# Substitutions in a minibinder against an MpsC domain protein

Target: MKREIKKVAKMVDEITTFFLEFQAQEVKVNIFTYKDRIVITASAKKLKKSEKAVRRLKQYLSYPRAHEMEEYYWALTGESECEEGLAIVGTMVDEASIDYDDEHIDIHLTRLIGKR

Starting binder: NRTVEIVIDLDGNASVTTTLDEGRPDEFEFTLLIRLLGDVSDEERDRRHRTASDLTRRYLEEALLQ

Here is the predicted structure of the unmutated complex.
Amino acid sequence: MKREIKKVAKMVDEITTFFLEFQAQEVKVNIFTYKDRIVITASAKKLKKSEKAVRRLKQYLSYPRAHEMEEYYWALTGESECEEGLAIVGTMVDEASIDYDDEHIDIHLTRLIGKR
Amino acid sequence: NRTVEIVIDLDGNASVTTTLDEGRPDEFEFTLLIRLLGDVSDEERDRRHRTASDLTRRYLEEALLQ
Repeated sequence: MKREIKKVAKMVDEITTFFLEFQAQEVKVNIFTYKDRIVITASAKKLKKSEKAVRRLKQYLSYPRAHEMEEYYWALTGESECEEGLAIVGTMVDEASIDYDDEHIDIHLTRLIGKR
Repeated sequence: NRTVEIVIDLDGNASVTTTLDEGRPDEFEFTLLIRLLGDVSDEERDRRHRTASDLTRRYLEEALLQ
């Protein structure tokens, strides 16, 4: 329970730090907890470096989730760089989608709460 | 449901507003809103960035660990 919450908190922290580093003036994050999954949506507006930000999001959120890599990165994370932080987010989510234009970036992340 | 709004205004002052709302009882919803008002110098932007990030960590943990 608390381990999952701390992982979600880390993901949100890394996502917000990423958007702020790309100079977003508005960031919104929603977390929805369901019985079988956690859904995180994040949006950023008024970024100055949106093309680079989208490129970085695509690069890091295309990683398939691997349980071994998730635990490895979790053990290493703390005050890591924001670019490395997105890699950590990628290892923790089962699905990711990115919707964007010149003025905003929206991401939708799903982490399945798996057992069988 | 809980909403945490972090606003850094034109003078560089940070304010945090927390709202508790009765949402659906079998689901948890949390909303974080961060707004940095206005255009500022690169140095001030970095300071506001750091302030917003620190507040996010603090209030996110408090909201999620209840």

The target is the Na+-translocating membrane potential-generating system MpsC domain-containing protein from unclassified Candidatus Epulonipiscium, possibly a single domain of it. The site combines a helix face, from target I5 to L20, with an exposed strand edge, from target Q25 to Y34. The 66-residue binder pairs its third strand with that edge and lays its helix against the target's.

All structures and outcomes are computed, and none has been tested by experiment. Each mutant is compared with the template, the best design so far. Residues belong to the binder unless labelled as the target's.

## F30V + L32V + Y59K

Predicted binding is unchanged. Both valines, which suit strands, keep their backbone hydrogen bonds to target I31 and V29, and V30 still rests against target I31. Helix position 59 has no lasting target contact before or after.

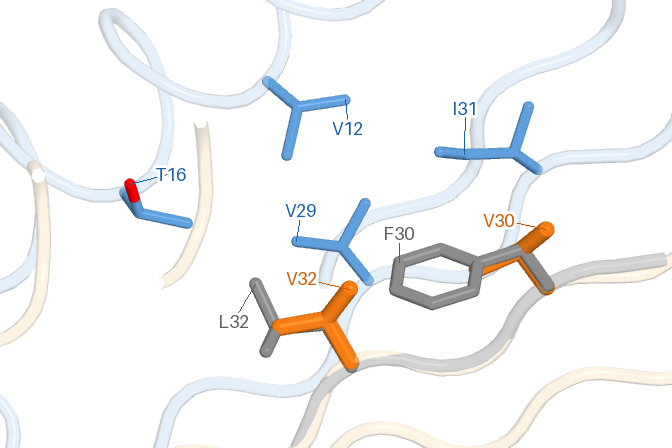
F30V and L32V near target V12, T16, V29 and I31, with old side chains gray, new ones orange and target residues blue. Only one of the repeated predictions is pictured each time, with dashes for its possible hydrogen bonds; the text goes by what most predictions agree on, which may be fewer bonds.

## L32Y + L36V + L60I

This mutant ranks worse. Y32 gains contact with target V12 and V29 and a hydrogen bond to target T16, and helix residue I60 adds target V12. The shorter V36, however, loses target L20. That hydrophobic loss, or crowding by tyrosine, may outweigh the gains.

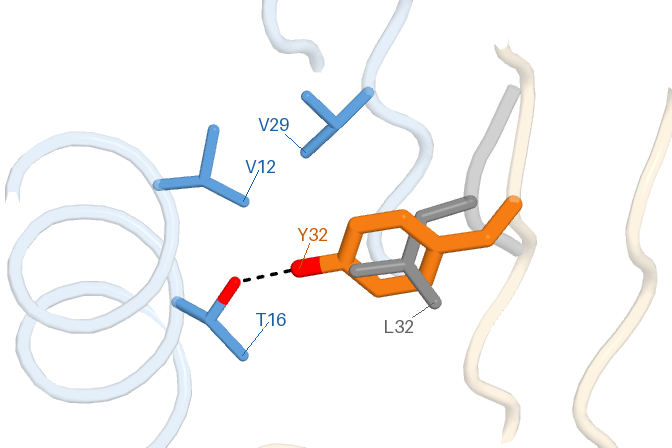
L32Y beside target V12, T16 and V29.

## E27L + R45N + S53L

The ranking stays about level. Loop residue 27 lies against target Y34 either way, and helix position 45 has no persistent contact. L53 meets target V12 and D13, and H49 gains a hydrogen bond to target T16, with no net benefit.

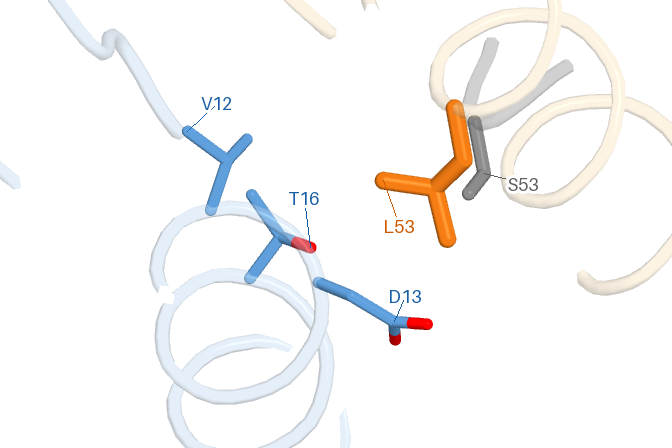
S53L near target V12, D13 and T16, with the old binder laid onto the new pose.

## L32E + L33R + L64F

The mutant comes out far behind in the prediction. It has no reliable placement, so its contacts cannot be read. Plausible liabilities are a charge near hydrophobic target V29, arginine where leucine touched target K28, and a bulky ring by target I5.

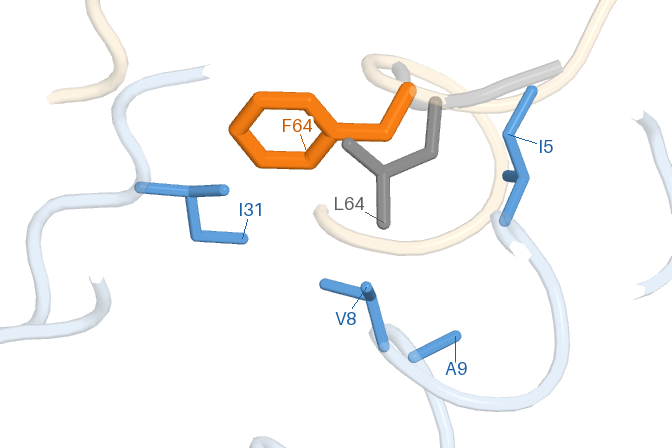
L64F near target I5, V8, A9 and I31, with the mutant laid onto the template's pose.

## F30W + L32Y + L36S

Predicted binding is reduced. W30 keeps phenylalanine's contacts with target I31, Y32 again reaches target V12 and V29, and S36 gives up target L20. Tyrosine at 32 again accompanies a shortened residue 36, so their effects cannot be separated.

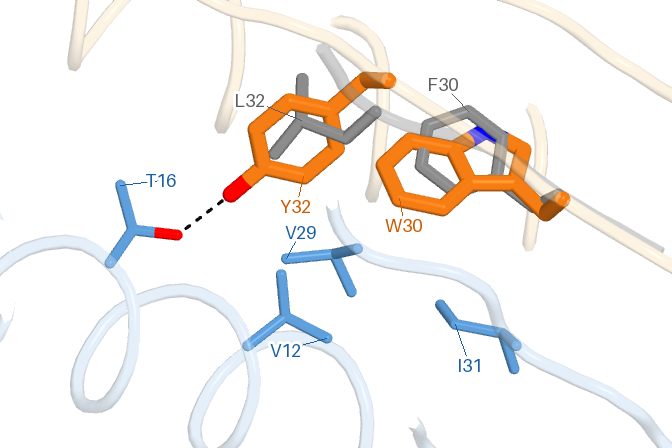
L32Y and F30W near target V12, T16, V29 and I31.

## E29K + L33R + A52S

These substitutions are predicted to destabilize the complex. R33 forms a salt bridge with target E26, but replaces leucine's contact with target K28 by a close, probably repulsive, pairing of positive charges. Strand residue 29 stays against target F32, and helix residue S52 only grazes target T16.

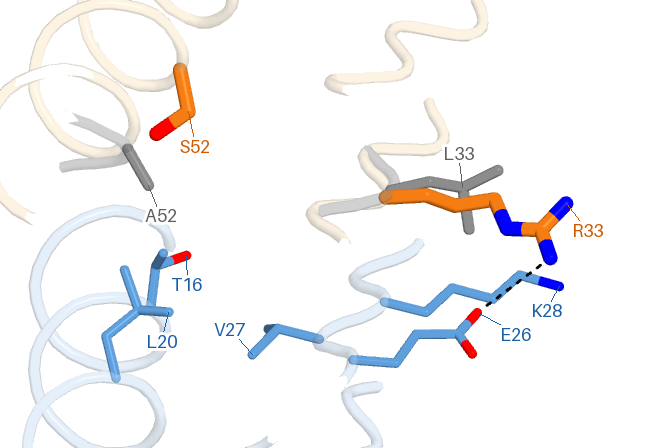
L33R and A52S near target T16, L20, E26, V27 and K28.

## L32V + H49T + T56A

This mutant ranks better and becomes the template. V32 adds side-chain contact with target V29. In the helix, T49 touches target T17 as well as L20, while position 56 stays out of contact. R45 now hydrogen bonds to the backbone of target L20 and A24, and S53 to target T16. L32V appeared earlier without a gain, so the smaller helix residues may help by letting the two helices settle together.

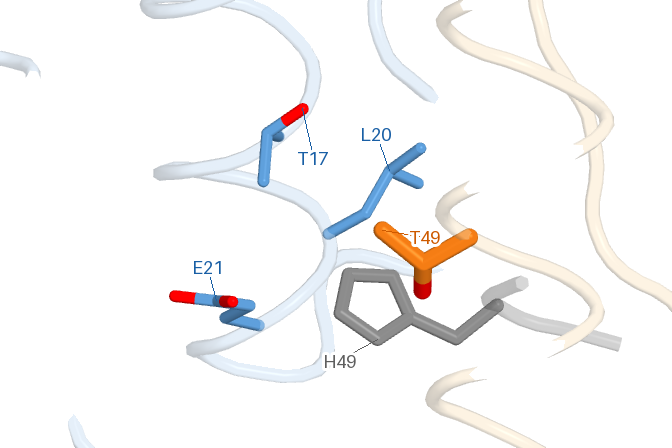
H49T beside target T17, L20 and E21.

## L33T + L60A

Predicted binding is improved, and both substitutions are carried forward. T33, a strand-favoring residue, contacts target E26 instead of K28. Where L60 touched target V8, A9, V12 and I31, alanine touches only V12. L64 picks up target V8, E29 hydrogen bonds to target N30, and R57 no longer lies close to the like charge of target K10. Less bulk may allow a better helix fit, although neither substitution is isolated.

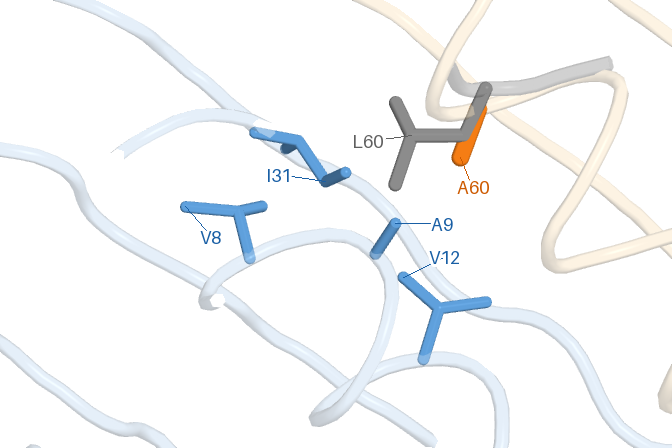
L60A near target V8, A9, V12 and I31.

## F28Y + F30V + S53G

The result ranks worse than the template. Y28 and V30 preserve their contacts with target T33 and I31, respectively. Glycine loses serine's hydrogen bonds to target T16 and T17 and tends to weaken helices, making it the likeliest cause. V32 also loses its side-chain contact with target V29.

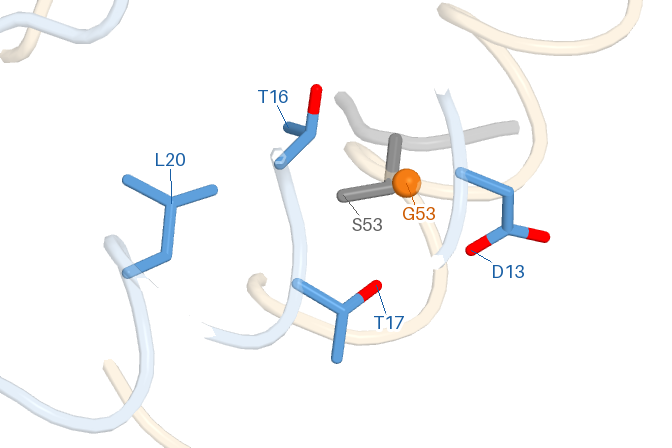
S53G near target D13, T16, T17 and L20.

## T31F + R45F + L65V

Here the mutant falls behind in the prediction. F31 lies against target N30 and F32 but cannot keep threonine's hydrogen bond to N30. F45 touches target L20 and Q23 without arginine's hydrogen bonds to target L20, Q23 and A24. V65 retains target I5. Nonpolar contact seems a poor replacement for these polar links.

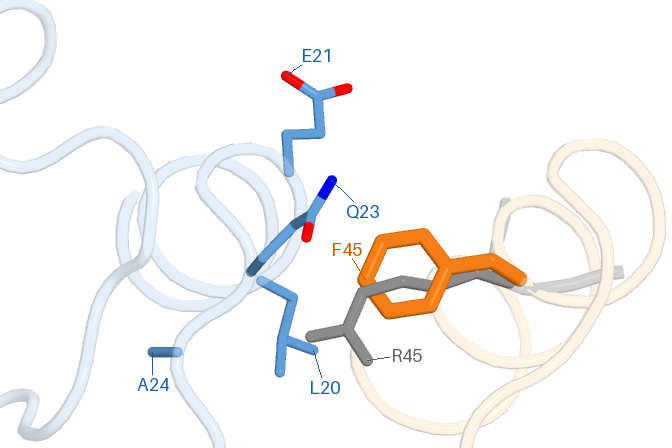
R45F near target L20, E21, Q23 and A24.

## D21S + E29R

The pair leaves predicted binding essentially unchanged. Position 21, in the second strand, is off the interface. R29 keeps the hydrogen bond to target N30 and the contact with target F32, suggesting that charge matters little here.

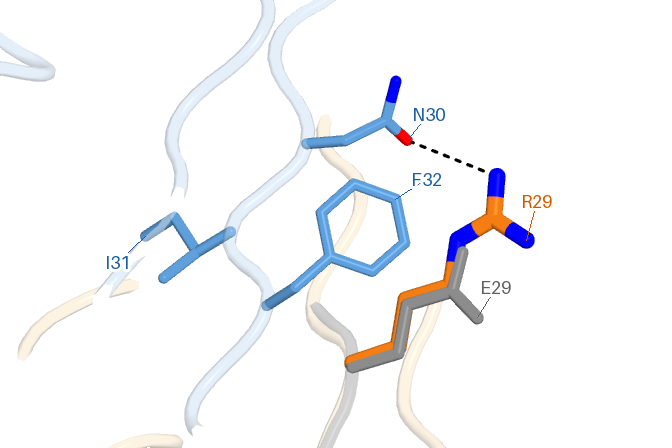
E29R beside target N30, I31 and F32.

## R45M + T49L + R50K

Predicted binding is sharply reduced. M45 loses all of arginine's contacts, L49 trades target T17 for E21, and S53 loses its hydrogen bonds to target T16 and the T17 backbone. A new salt bridge from K50 to target E81 does not compensate. The helix may have shifted, as D54 now approaches the like-charged target D13.

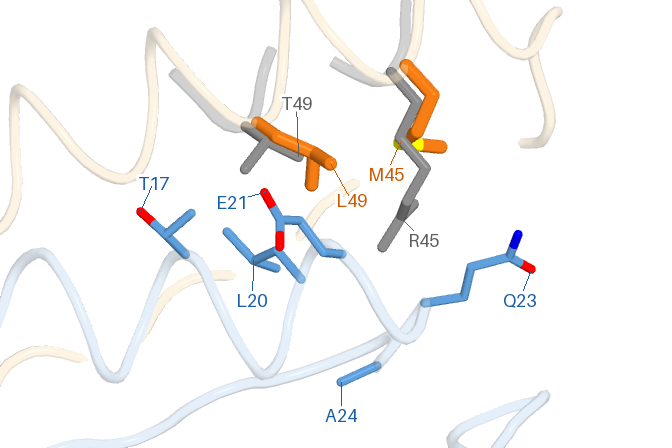
T49L and R45M near target T17, L20, E21, Q23 and A24.

## R45Y + A60G

This mutant ranks far worse. Y45 still hydrogen bonds to the backbone of target L20 and A24, but no longer to target Q23. G60 loses target V12 and may loosen the helix. The contact changes alone are modest for so large a drop.

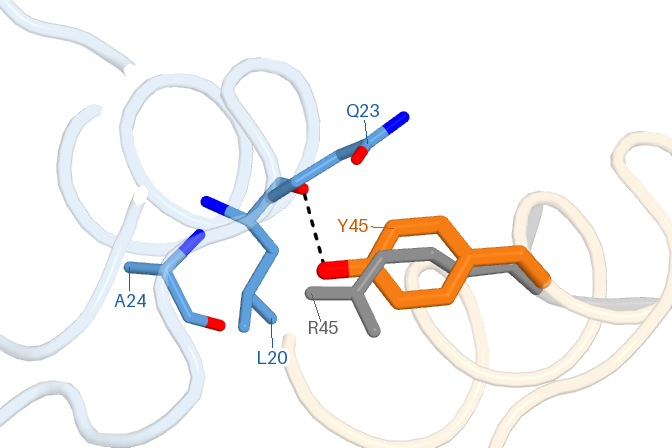
R45Y near target L20, Q23 and A24.

## V32A + R50M + S53K

The mutant is about even with the template. A32 keeps its backbone pairing with target V29 but loses the side-chain contact, and position 50 has no stable partner. K53 exchanges serine's hydrogen bonds for a salt bridge with target D13, which may offset the losses.

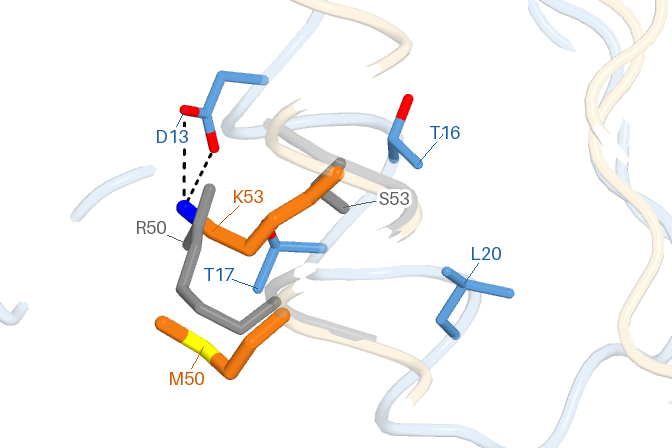
S53K and R50M near target D13, T16, T17 and L20.

## F30A + R35S + L64M

The combination is predicted to destabilize the complex greatly. S35 loses the salt bridge with target E26, while A30 still touches target I31 and M64 adds target A9 to leucine's contacts. Loop residue D26 gains a salt bridge with target K35. Besides the lost charge pair, removing the ring at 30 could leave a cavity.

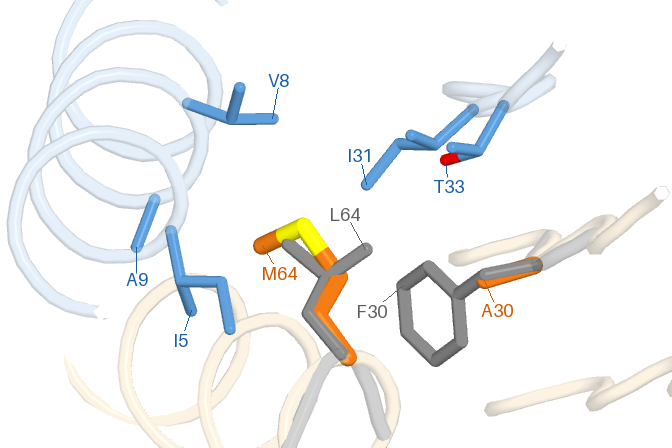
L64M and F30A near target I5, V8, A9, I31 and T33.

## V32L + R45K + S53G

The prediction puts this mutant behind. L32 loses side-chain contact with target V29, and G53 again forfeits the hydrogen bonds to target T16 and T17. K45 only brushes target Q23, suggesting that a positive charge alone cannot replace arginine's hydrogen bonding.

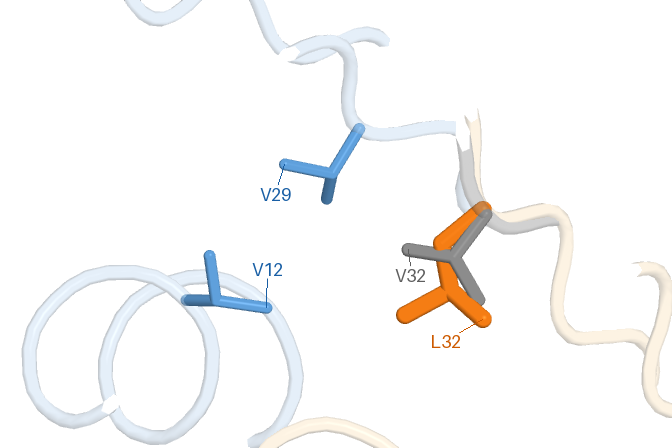
V32L beside target V12 and V29.

## F28L + I34V + E61S

This mutant comes out ahead in the prediction and becomes the template. L28 lies against target N30 and F32, and the backbone pairing with target T33 passes from residue 28 to E27. E29 gains a backbone hydrogen bond to target I31. V34 keeps isoleucine's contacts with target T16, L20 and V27, while helix residue S61 gives up a salt bridge with target K6. The rearranged strand pairing may explain the gain, but no substitution is isolated.

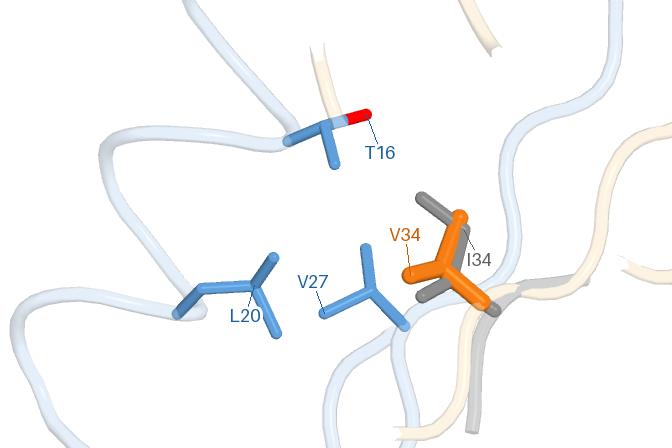
I34V near target T16, L20 and V27.

## Final design and target preferences

The best design carries F28L + L32V + L33T + I34V + H49T + T56A + L60A + E61S. It ranks far better than the starting binder, with a confidently predicted interface.

Final binder: NRTVEIVIDLDGNASVTTTLDEGRPDELEFTVTVRLLGDVSDEERDRRTRTASDLARRYASEALLQ

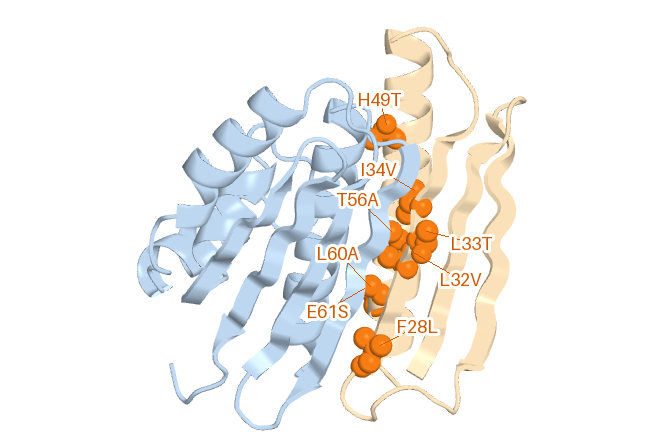
The final complex, with the target pale blue, the binder pale orange and substituted side chains as orange spheres.

The predictions favor a strand paired through its backbone with target V27, V29, I31 and T33. They favor compact, branched residues at binder positions 32 to 34, a sizeable hydrophobic residue at 30, and leucine at 36 against target L20. T31 and R35 supply polar partners for target N30 and E26, while position 29 accepts either charge.

Along the helix, the predictions favor small side chains at 49, 56 and 60, and leucines at 64 and 65 by target I5. R45 hydrogen bonds to the backbone of target L20 and A24, R57 pairs with target D13, and position 53 suits serine or lysine facing target T17.

The substitutions to avoid, all judged in combination with others, are glycine in the helix, tyrosine or glutamate at 32, arginine at 33, a shortened residue 36, and replacement of R45 once it engages the target. Added contacts alone do not reliably improve predicted binding.